Mutating a minibinder against a putative Fe-S-cluster oxidoreductase from Archaeoglobales

Target sequence: MRIDCRIDGEFCGKCCYETEMPLSKSDIERITSLGYNESEFAVEVNGVKQLRNVDGRCFFLEDNICTIYPYRPEGCRIYPFIYDEERDRIIVDEICPKKDEIERSISHEEIKKIFNRLIRLIKEIYG

Starting binder, 65 residues: NNMSEFEEFKEFVKETIEILKLFEKNIKYAMAKRGEESERLQRALEITQEEIKEFEEELEELENA

Structure prediction before any mutation:
Amino acid sequence: MRIDCRIDGEFCGKCCYETEMPLSKSDIERITSLGYNESEFAVEVNGVKQLRNVDGRCFFLEDNICTIYPYRPEGCRIYPFIYDEERDRIIVDEICPKKDEIERSISHEEIKKIFNRLIRLIKEIYG
Amino acid sequence: NNMSEFEEFKEFVKETIEILKLFEKNIKYAMAKRGEESERLQRALEITQEEIKEFEEELEELENA
């Protein structure tokens, strides 16, 4: 299932405000290979590297555009699906304006694939 | 078979170029709407254009193979 992150023909960008998106080593390597310095776009919080915010929004967000969209972190590719530790399952982030549409349209097989992808990412980051 | 994998890779390169060109268009549109220059948008444009160039060179090599 491909999620259309556009609202009224424009990129939504809501997930990029006050982001706490953790970064894997692979994410960092992919982005640095484009010519960005890690210190520009990442910060370490509690031992985990995550996207840096500038003025309350992701470093890469400019004019409601992700300036590295084709190369964005794995967590941003999986978003709006996030891991709910309390219930040990994936959920759709409440801030996503397409939450209800996604929950109604997604198949059980798609959920299993997303869960496995998310678990693999979590292990790579927190491992 | 190797021909199927070669054709799949060539198609992946073509699709990647299309995605990057659409992204380039979106960057240029955002830049045209601003009243001032943005270093982040300019940097993203330059990176995207270099990536397009590299993939177009790869496609040319694949089509001449």
């Amino acid at each position: 299932m491909r999620i259309d992150c556009r609202i009224d023909g424009e990129f939504c960008g809501k997930c990029c405000y006050e982001t706490e998106m953790p970064l894997s080593k692979s994410d960092i390597e992919r982005i640095t290979s484009l010519g960005y310095n890690e210190s520009e776009f990442a910060v370490e919080v509690n031992g985990v590297k995550q996207l840096r915010n500038v003025d309350g929004r992701c470093f890469f967000l400019e004019d409601n555009i992700c300036t590295i969209y084709p190369y964005r972190p794995e967590g941003c590719r999986i978003y709006p699906f996030i891991y709910d530790e309390e219930r040990d399952r994936i959920i759709v982030d409440e801030i996503c304006p397409k939450k209800d549409e996604i929950e109604r349209s997604i198949s059980h097989e798609e959920i299993k694939k997303i869960f496995n992808r998310l678990i693999r990412l979590i292990k790579e980051i927190y491992g | 078979n190797n021909m199927s994998e070669f054709e799949e890779f060539k198609e992946f390169v073509k699709e990647t170029i299309e995605i990057l060109k659409l992204f380039e268009k979106n960057i240029k549109y955002a830049m045209a709407k601003r009243g001032e220059e943005s270093e982040r948008l300019q940097r993203a444009l330059e990176i995207t254009q270099e990536e397009i160039k590299e993939f177009e060179e790869e496609l040319e090599e694949l089509e001449n193979a």

Every structure and outcome described here was predicted by a model, and none was measured.

Trial 1. The starting binder, as the first reference, received R40K/R43M. Binder R40 had hydrogen-bonded to the backbone of target F59 and formed a salt bridge with target E62, while lying near the like-charged target R57. Binder R43 had hydrogen-bonded to the target's G35 backbone, packed against its Y36 and paired with its E40. The predicted consequence was weaker binding. No reliable pose emerged. Methionine can make neither of R43's polar contacts, a plausible but unisolated cause.

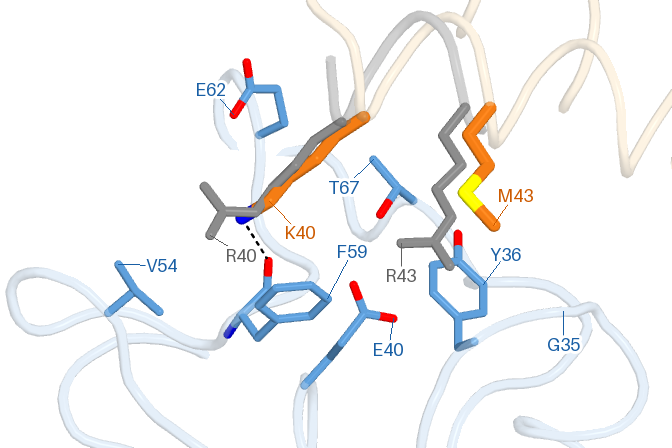
R40K/R43M near target G35, Y36, E40, F59 and E62, with old side chains gray, new ones orange and target residues blue. These views use one predicted model apiece and draw its polar contacts as dashes; the text counts only contacts that most of the models share.

Trial 2. R43K/A44D changed the same arginine and its neighbour A44, which had rested against target T67. The prediction classed this mutant as strongly affinity-reducing. The model could not place it with confidence. Lysine keeps the charge but offers fewer hydrogen-bonding options than arginine, and aspartate may have been costly to bury.

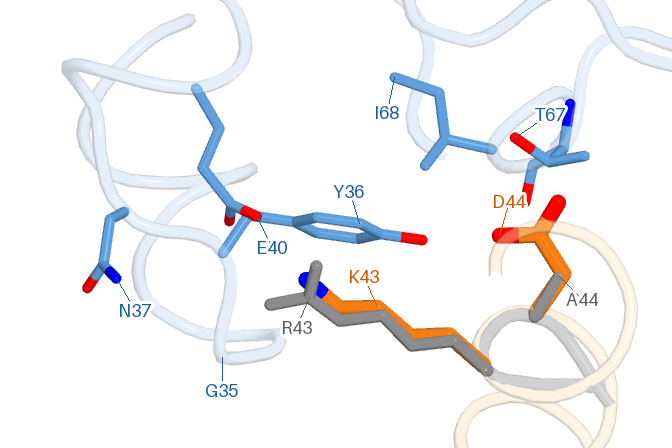
R43K/A44D laid onto the earlier pose, near target Y36, E40 and T67.

Trial 3. R40K/E51M revisited binder R40, beside target F59 and E62, and replaced E51, which had hydrogen-bonded to and packed against target Y71. Predicted binding improved over the reference, and both mutations were carried forward. K40 kept the backbone bond and packing, shedding both the salt bridge and the close approach to target R57. M51 lay against target Y71, which now hydrogen-bonded to binder T48. Less repulsion or a greasier partner for the ring could explain the gain. R43M also became the likelier culprit in trial 1.

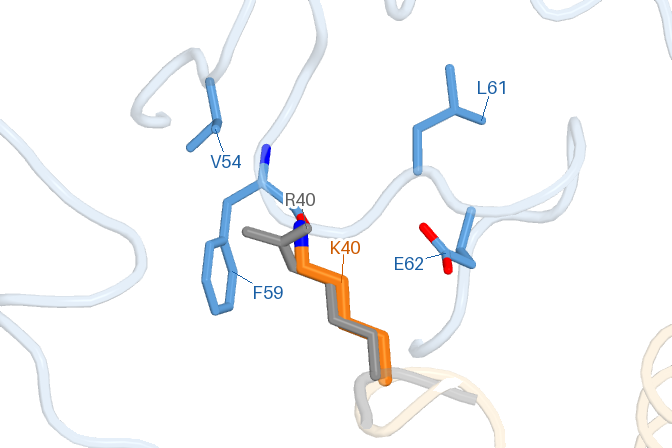
R40K near target F59 and E62.

Trial 4. F23L/A44V altered two binder residues that touched target T67, with F23 also covering target Y69 and P70. The computed result was much weaker binding. No dependable pose was found. Leucine lacks the flat face that a ring presents to proline, and branched valine may have crowded the threonine.

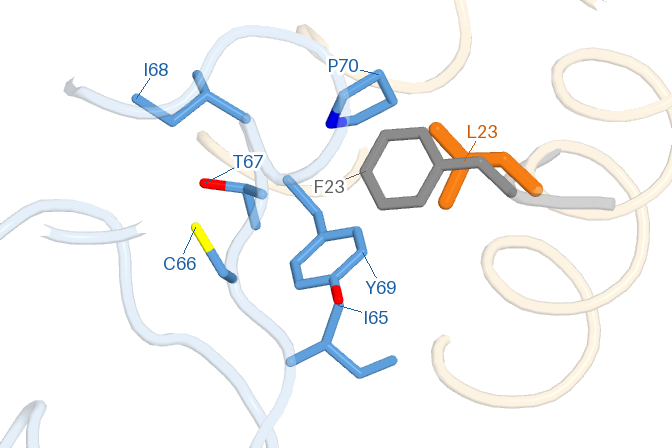
F23L laid onto the earlier pose, near target T67, Y69 and P70.

Trial 5. F23L/R34T/K40R replaced that ring again, restored the original arginine beside target F59, and changed binder loop residue R34, which had formed salt bridges with target E62 and D63. The mutant was predicted to be strongly affinity-reducing. Its placement was uncertain. F23L had now appeared in two large losses, although removing a positive charge from an acidic patch could also have mattered.

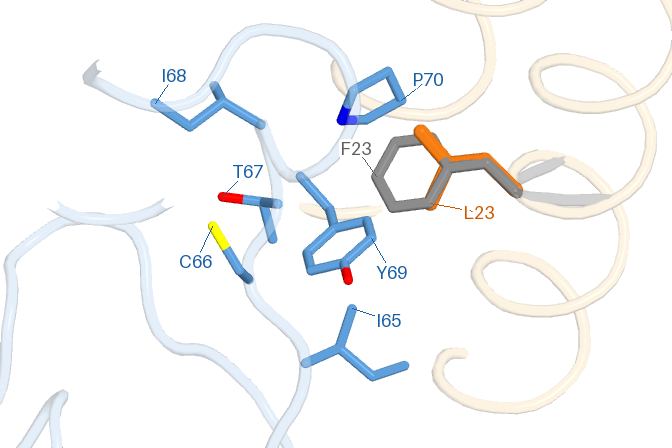
F23L laid onto the earlier pose, beside target T67, Y69 and P70.

Trial 6. I19L/E50R changed one residue in each binder helix, neither in steady contact with the target. Modelled binding improved on the reference, and the pair was kept. L19 made no steady contact either, but R50 hydrogen-bonded to the backbone of target L34. Arginine is long and can donate to a backbone carbonyl, which glutamate normally cannot, so this bond was the likelier source of the gain.

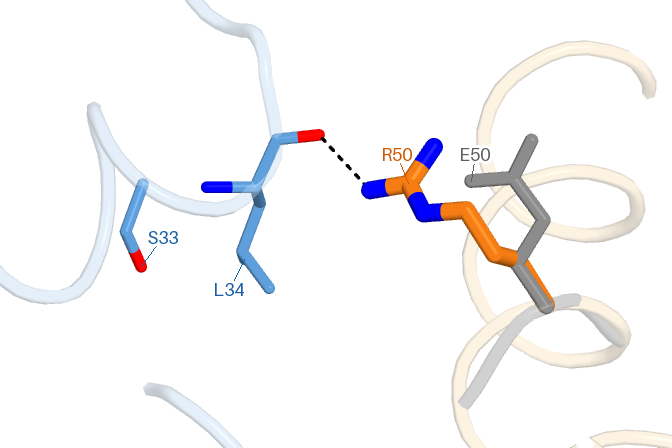
E50R near target S33 and L34.

Trial 7. E8K/F23H/K40A combined a binder position away from the interface with F23, on target T67, Y69 and P70, and K40, bonded to the target F59 backbone. The predicted effect on binding was about nil, and the reference stayed. H23 preserved the ring's packing and added a hydrogen bond to the target T67 backbone. A40 lost its backbone bond but still touched target E62. A gain and a loss may have cancelled.

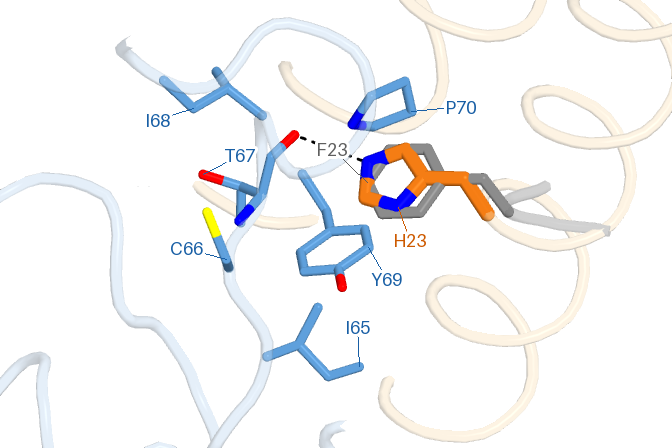
F23H near target T67, Y69 and P70.

Trial 8. L20N/F23H/I27L changed three residues along the binder's first helix. L20 had lain against target P70 and Y71, F23 had covered the adjoining patch, and I27 had lacked steady contacts. The model classed the mutant as affinity-enhancing, and it became the reference. N20 hydrogen-bonded to target Y71, H23 again bonded to the target T67 backbone, and L27 grazed target I65. Adding hydrogen bonds while retaining most of the packing probably helped, though no mutation was tested alone.

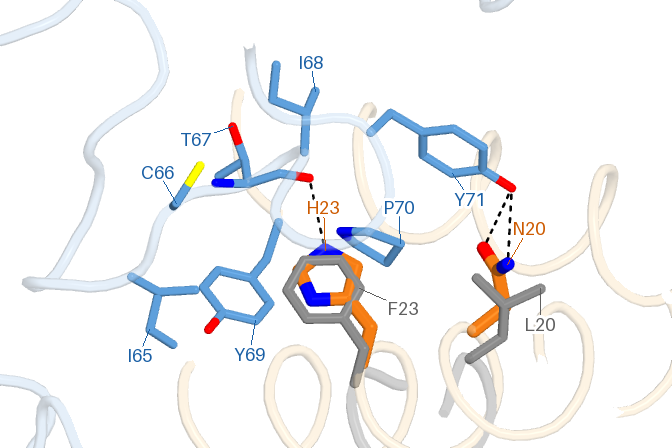
F23H and L20N near target T67, Y69, P70 and Y71.

Trial 9. E15D/T16S shortened binder E15, which had no steady contact, and T16, which had only brushed target Y71. Predicted binding held steady against the reference, which was retained. Neither new residue made a steady contact, so there was apparently little to lose here.

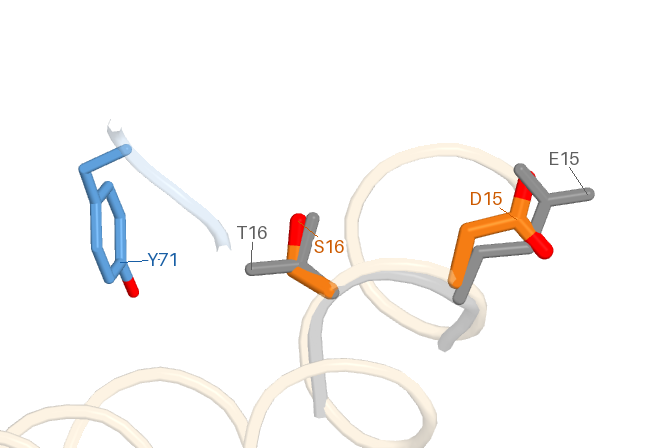
T16S and E15D near target Y71.

Trial 10. K40F/L41H/A44Y placed three rings on the binder's second helix, where K40 had touched target F59 and E62, L41 target E62, and A44 target T67. The predicted consequence was far weaker binding. The model settled on no trustworthy pose. The rings may have been too bulky, particularly tyrosine in a space that had held a methyl group.

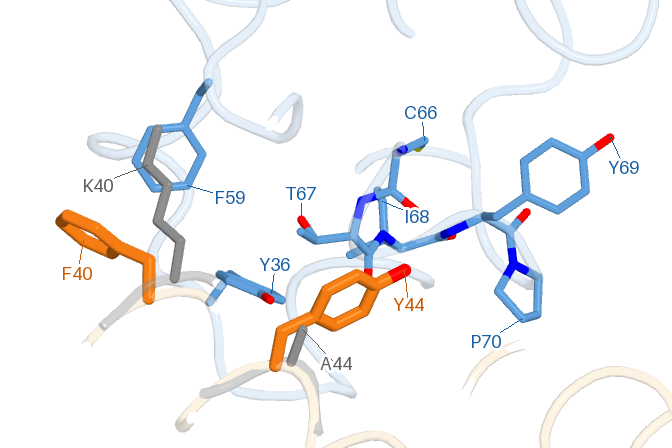
K40F and A44Y laid onto the earlier pose, near target Y36, F59 and T67.

Trial 11. F6H/L22M changed two first-helix binder residues without steady target contacts. The mutant was computed to be roughly affinity-neutral and was not adopted. H6 stayed clear of the target and M22 just reached target R2, probably too lightly to matter.

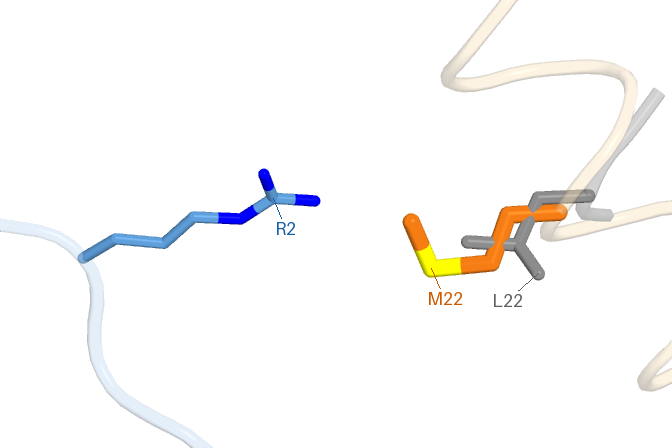
L22M near target R2.

Trial 12. L19F/A44I/R50S replaced binder L19, which had skimmed target P70, A44 on target T67, and R50, bonded to the target L34 backbone. Predicted binding deteriorated sharply versus the reference. No convincing pose remained. Isoleucine may have overfilled the alanine's space, and serine was probably too short to replace the arginine's bond.

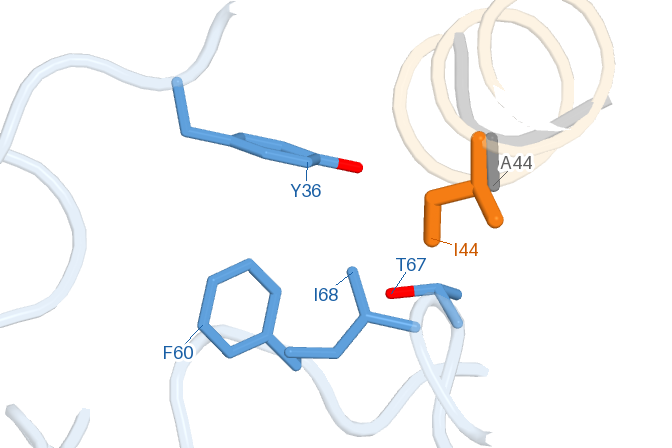
A44I laid onto the earlier pose, near target Y36, T67 and I68.

Trial 13. R34D/I47Y changed binder R34, paired with target E62 and D63, and binder I47, packed against target L34 and Y36. Binding was predicted to worsen. Y47 kept that packing, reached target I68 and Y71, and hydrogen-bonded to the target T67 backbone. D34, however, lost both salt bridges and put a negative charge near target D63. The charge reversal probably outweighed any benefit, leaving the tyrosine's own value unknown.

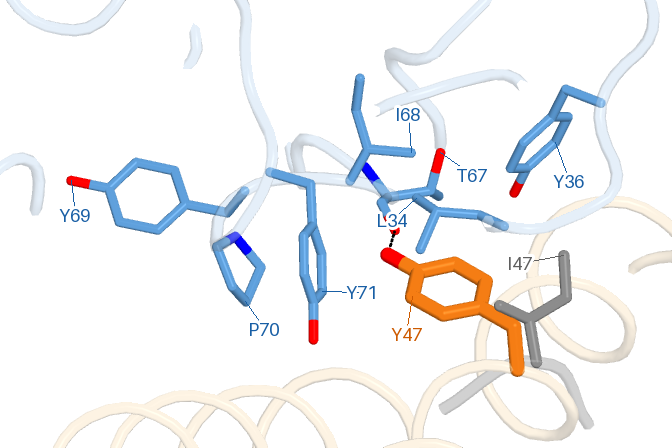
I47Y near target L34, Y36, T67, I68 and Y71.

Trial 14. L19K/R50K put lysine in place of binder L19, at the edge of target P70, and R50, bonded to the target L34 backbone. The predicted classification was affinity-reducing. K19 still skimmed the proline, while K50 made no steady contact. Together with trial 6, this suggested that position 50 benefited from arginine's reach and hydrogen bonding, beyond charge alone.

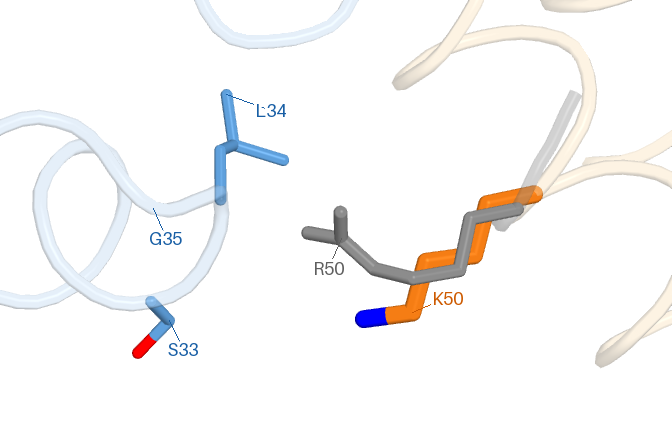
R50K near target S33, L34 and G35.

Trial 15. L19Y/S38V/L41I changed binder L19, beside target P70, and two binder residues at target E62: S38 had hydrogen-bonded to it and L41 had packed against it. Modelled binding fell far below the reference. The pose could not be established. Valine has no hydroxyl to offer the glutamate, but the bulky tyrosine or the differently branched isoleucine could equally have been responsible.

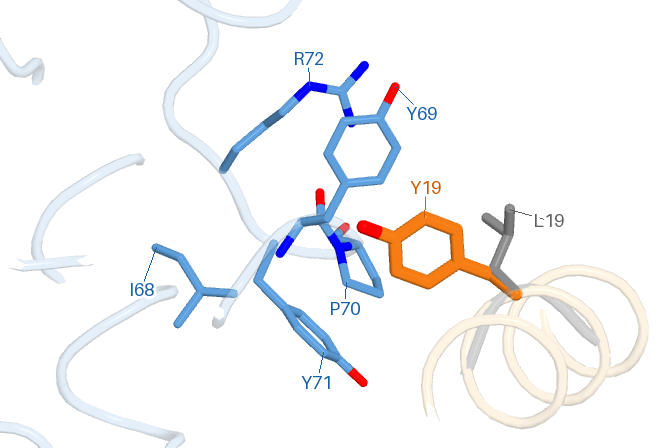
L19Y laid onto the earlier pose, near target Y69, P70 and Y71.

Trial 16. K10I/Y29E replaced two binder residues that had no steady target contacts. Binding was predicted to hold, and the reference was unchanged. Neither replacement engaged the target. Elsewhere, binder R34 gained packing against target D63 and binder K33 lost a salt bridge to target E10, with little apparent net effect.

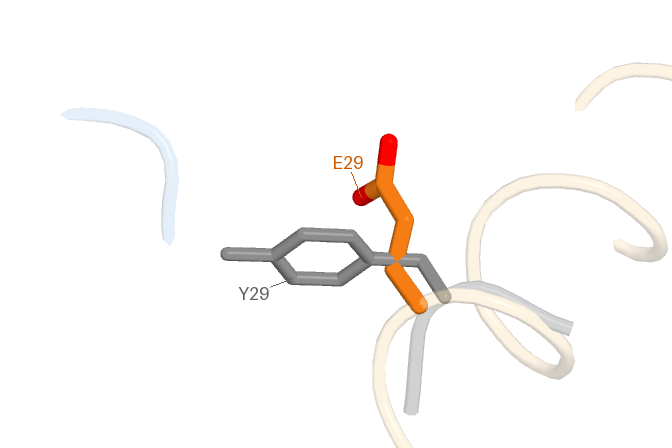
Y29E, with no target residue close enough to be drawn.

Trial 17. H23I/F55L replaced binder H23, with its bond to the target T67 backbone and its packing on target T67, Y69 and P70, and F55, which had grazed target Y71. The mutant was computed to be strongly affinity-reducing. I23 lost the bond and the contact with target Y69, while L55 still grazed the tyrosine. Binder E15 and L19 gained contacts, but N20, K33 and S38 lost some. As with leucine earlier, the absence of a ring at position 23 was a likely cause.

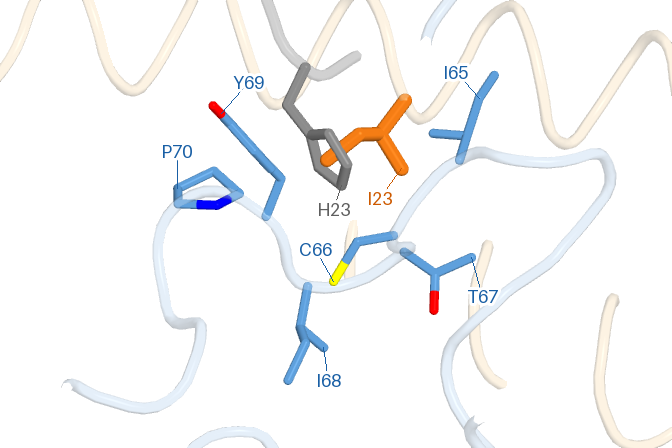
H23I near target T67, Y69 and P70.

Trial 18. H23K/R34Q/A44S changed binder H23 and A44, both on target T67, and R34, paired with target E62 and D63. Predicted binding deteriorated greatly versus the reference. No credible pose was obtained. Losing the ring or the salt bridges might have sufficed, so little could be concluded about the small serine.

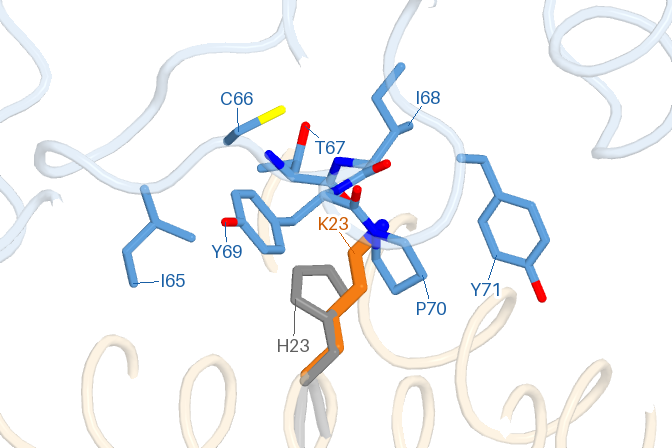
H23K laid onto the earlier pose, near target T67, Y69 and P70.

Trial 19. L19M/L27F changed binder L19 and L27, which had lightly touched target P70 and I65 respectively. The predicted consequence was much weaker binding. M19 packed against target Y69 and P70, and F27 against target I65 and T67, but binder H23 lost its backbone hydrogen bond. These flanking residues may have displaced the histidine, although the contacts did not fully explain so large a loss.

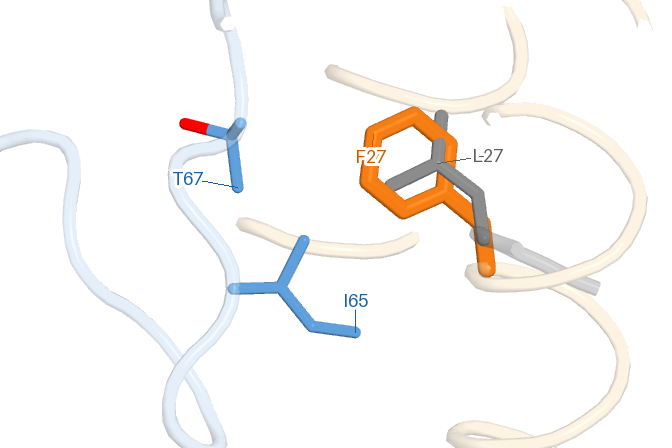
L27F near target I65 and T67.

The best design was the one from trial 8, carrying I19L/L20N/F23H/I27L/R40K/E50R/E51M. It was predicted to bind far better than the starting binder, with a confidently modelled interface.

Final sequence: NNMSEFEEFKEFVKETIELNKLHEKNLKYAMAKRGEESEKLQRALEITQRMIKEFEEELEELENA

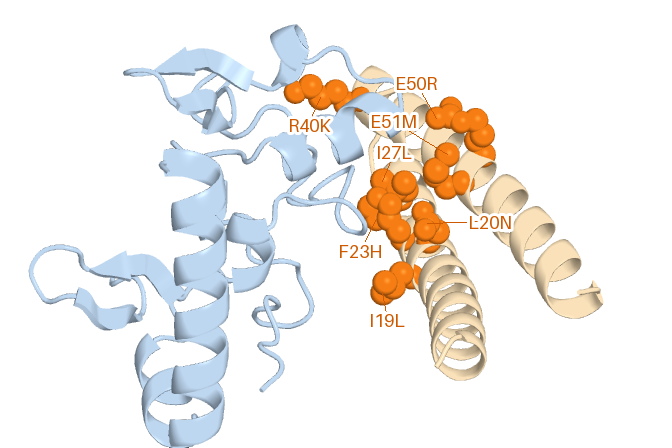
The whole final complex, with the target pale blue, the binder pale orange and side chains that differ from the start as orange spheres.

Because mutations always came in groups, the preferences at single positions remained inferences. At target T67, Y69 and P70, the predictions favored a ring at binder position 23, with histidine adding a backbone hydrogen bond. At target Y71, they favored a hydrogen-bonding asparagine at binder position 20 and a nonpolar methionine at 51. The target's L34 to E40 stretch suited binder R43 and R50 for backbone bonds, with hydrophobic I47 between them. Around target F59, E62 and D63, the predictions favored positive binder residues R34 and K40, supported by S38 and L41. Binder K33 added a seemingly dispensable salt bridge to target E10.

The predictions disfavored a negative charge at binder position 34, nonaromatic residues at 23, substitutes for the arginines at 43 and 50, and added bulk at 19 and 27. Every variant that replaced binder A44 also fared far worse, making alanine the safest choice there. Extra contacts appeared to help only when the existing ring packing, backbone bonds and charge pairing largely survived.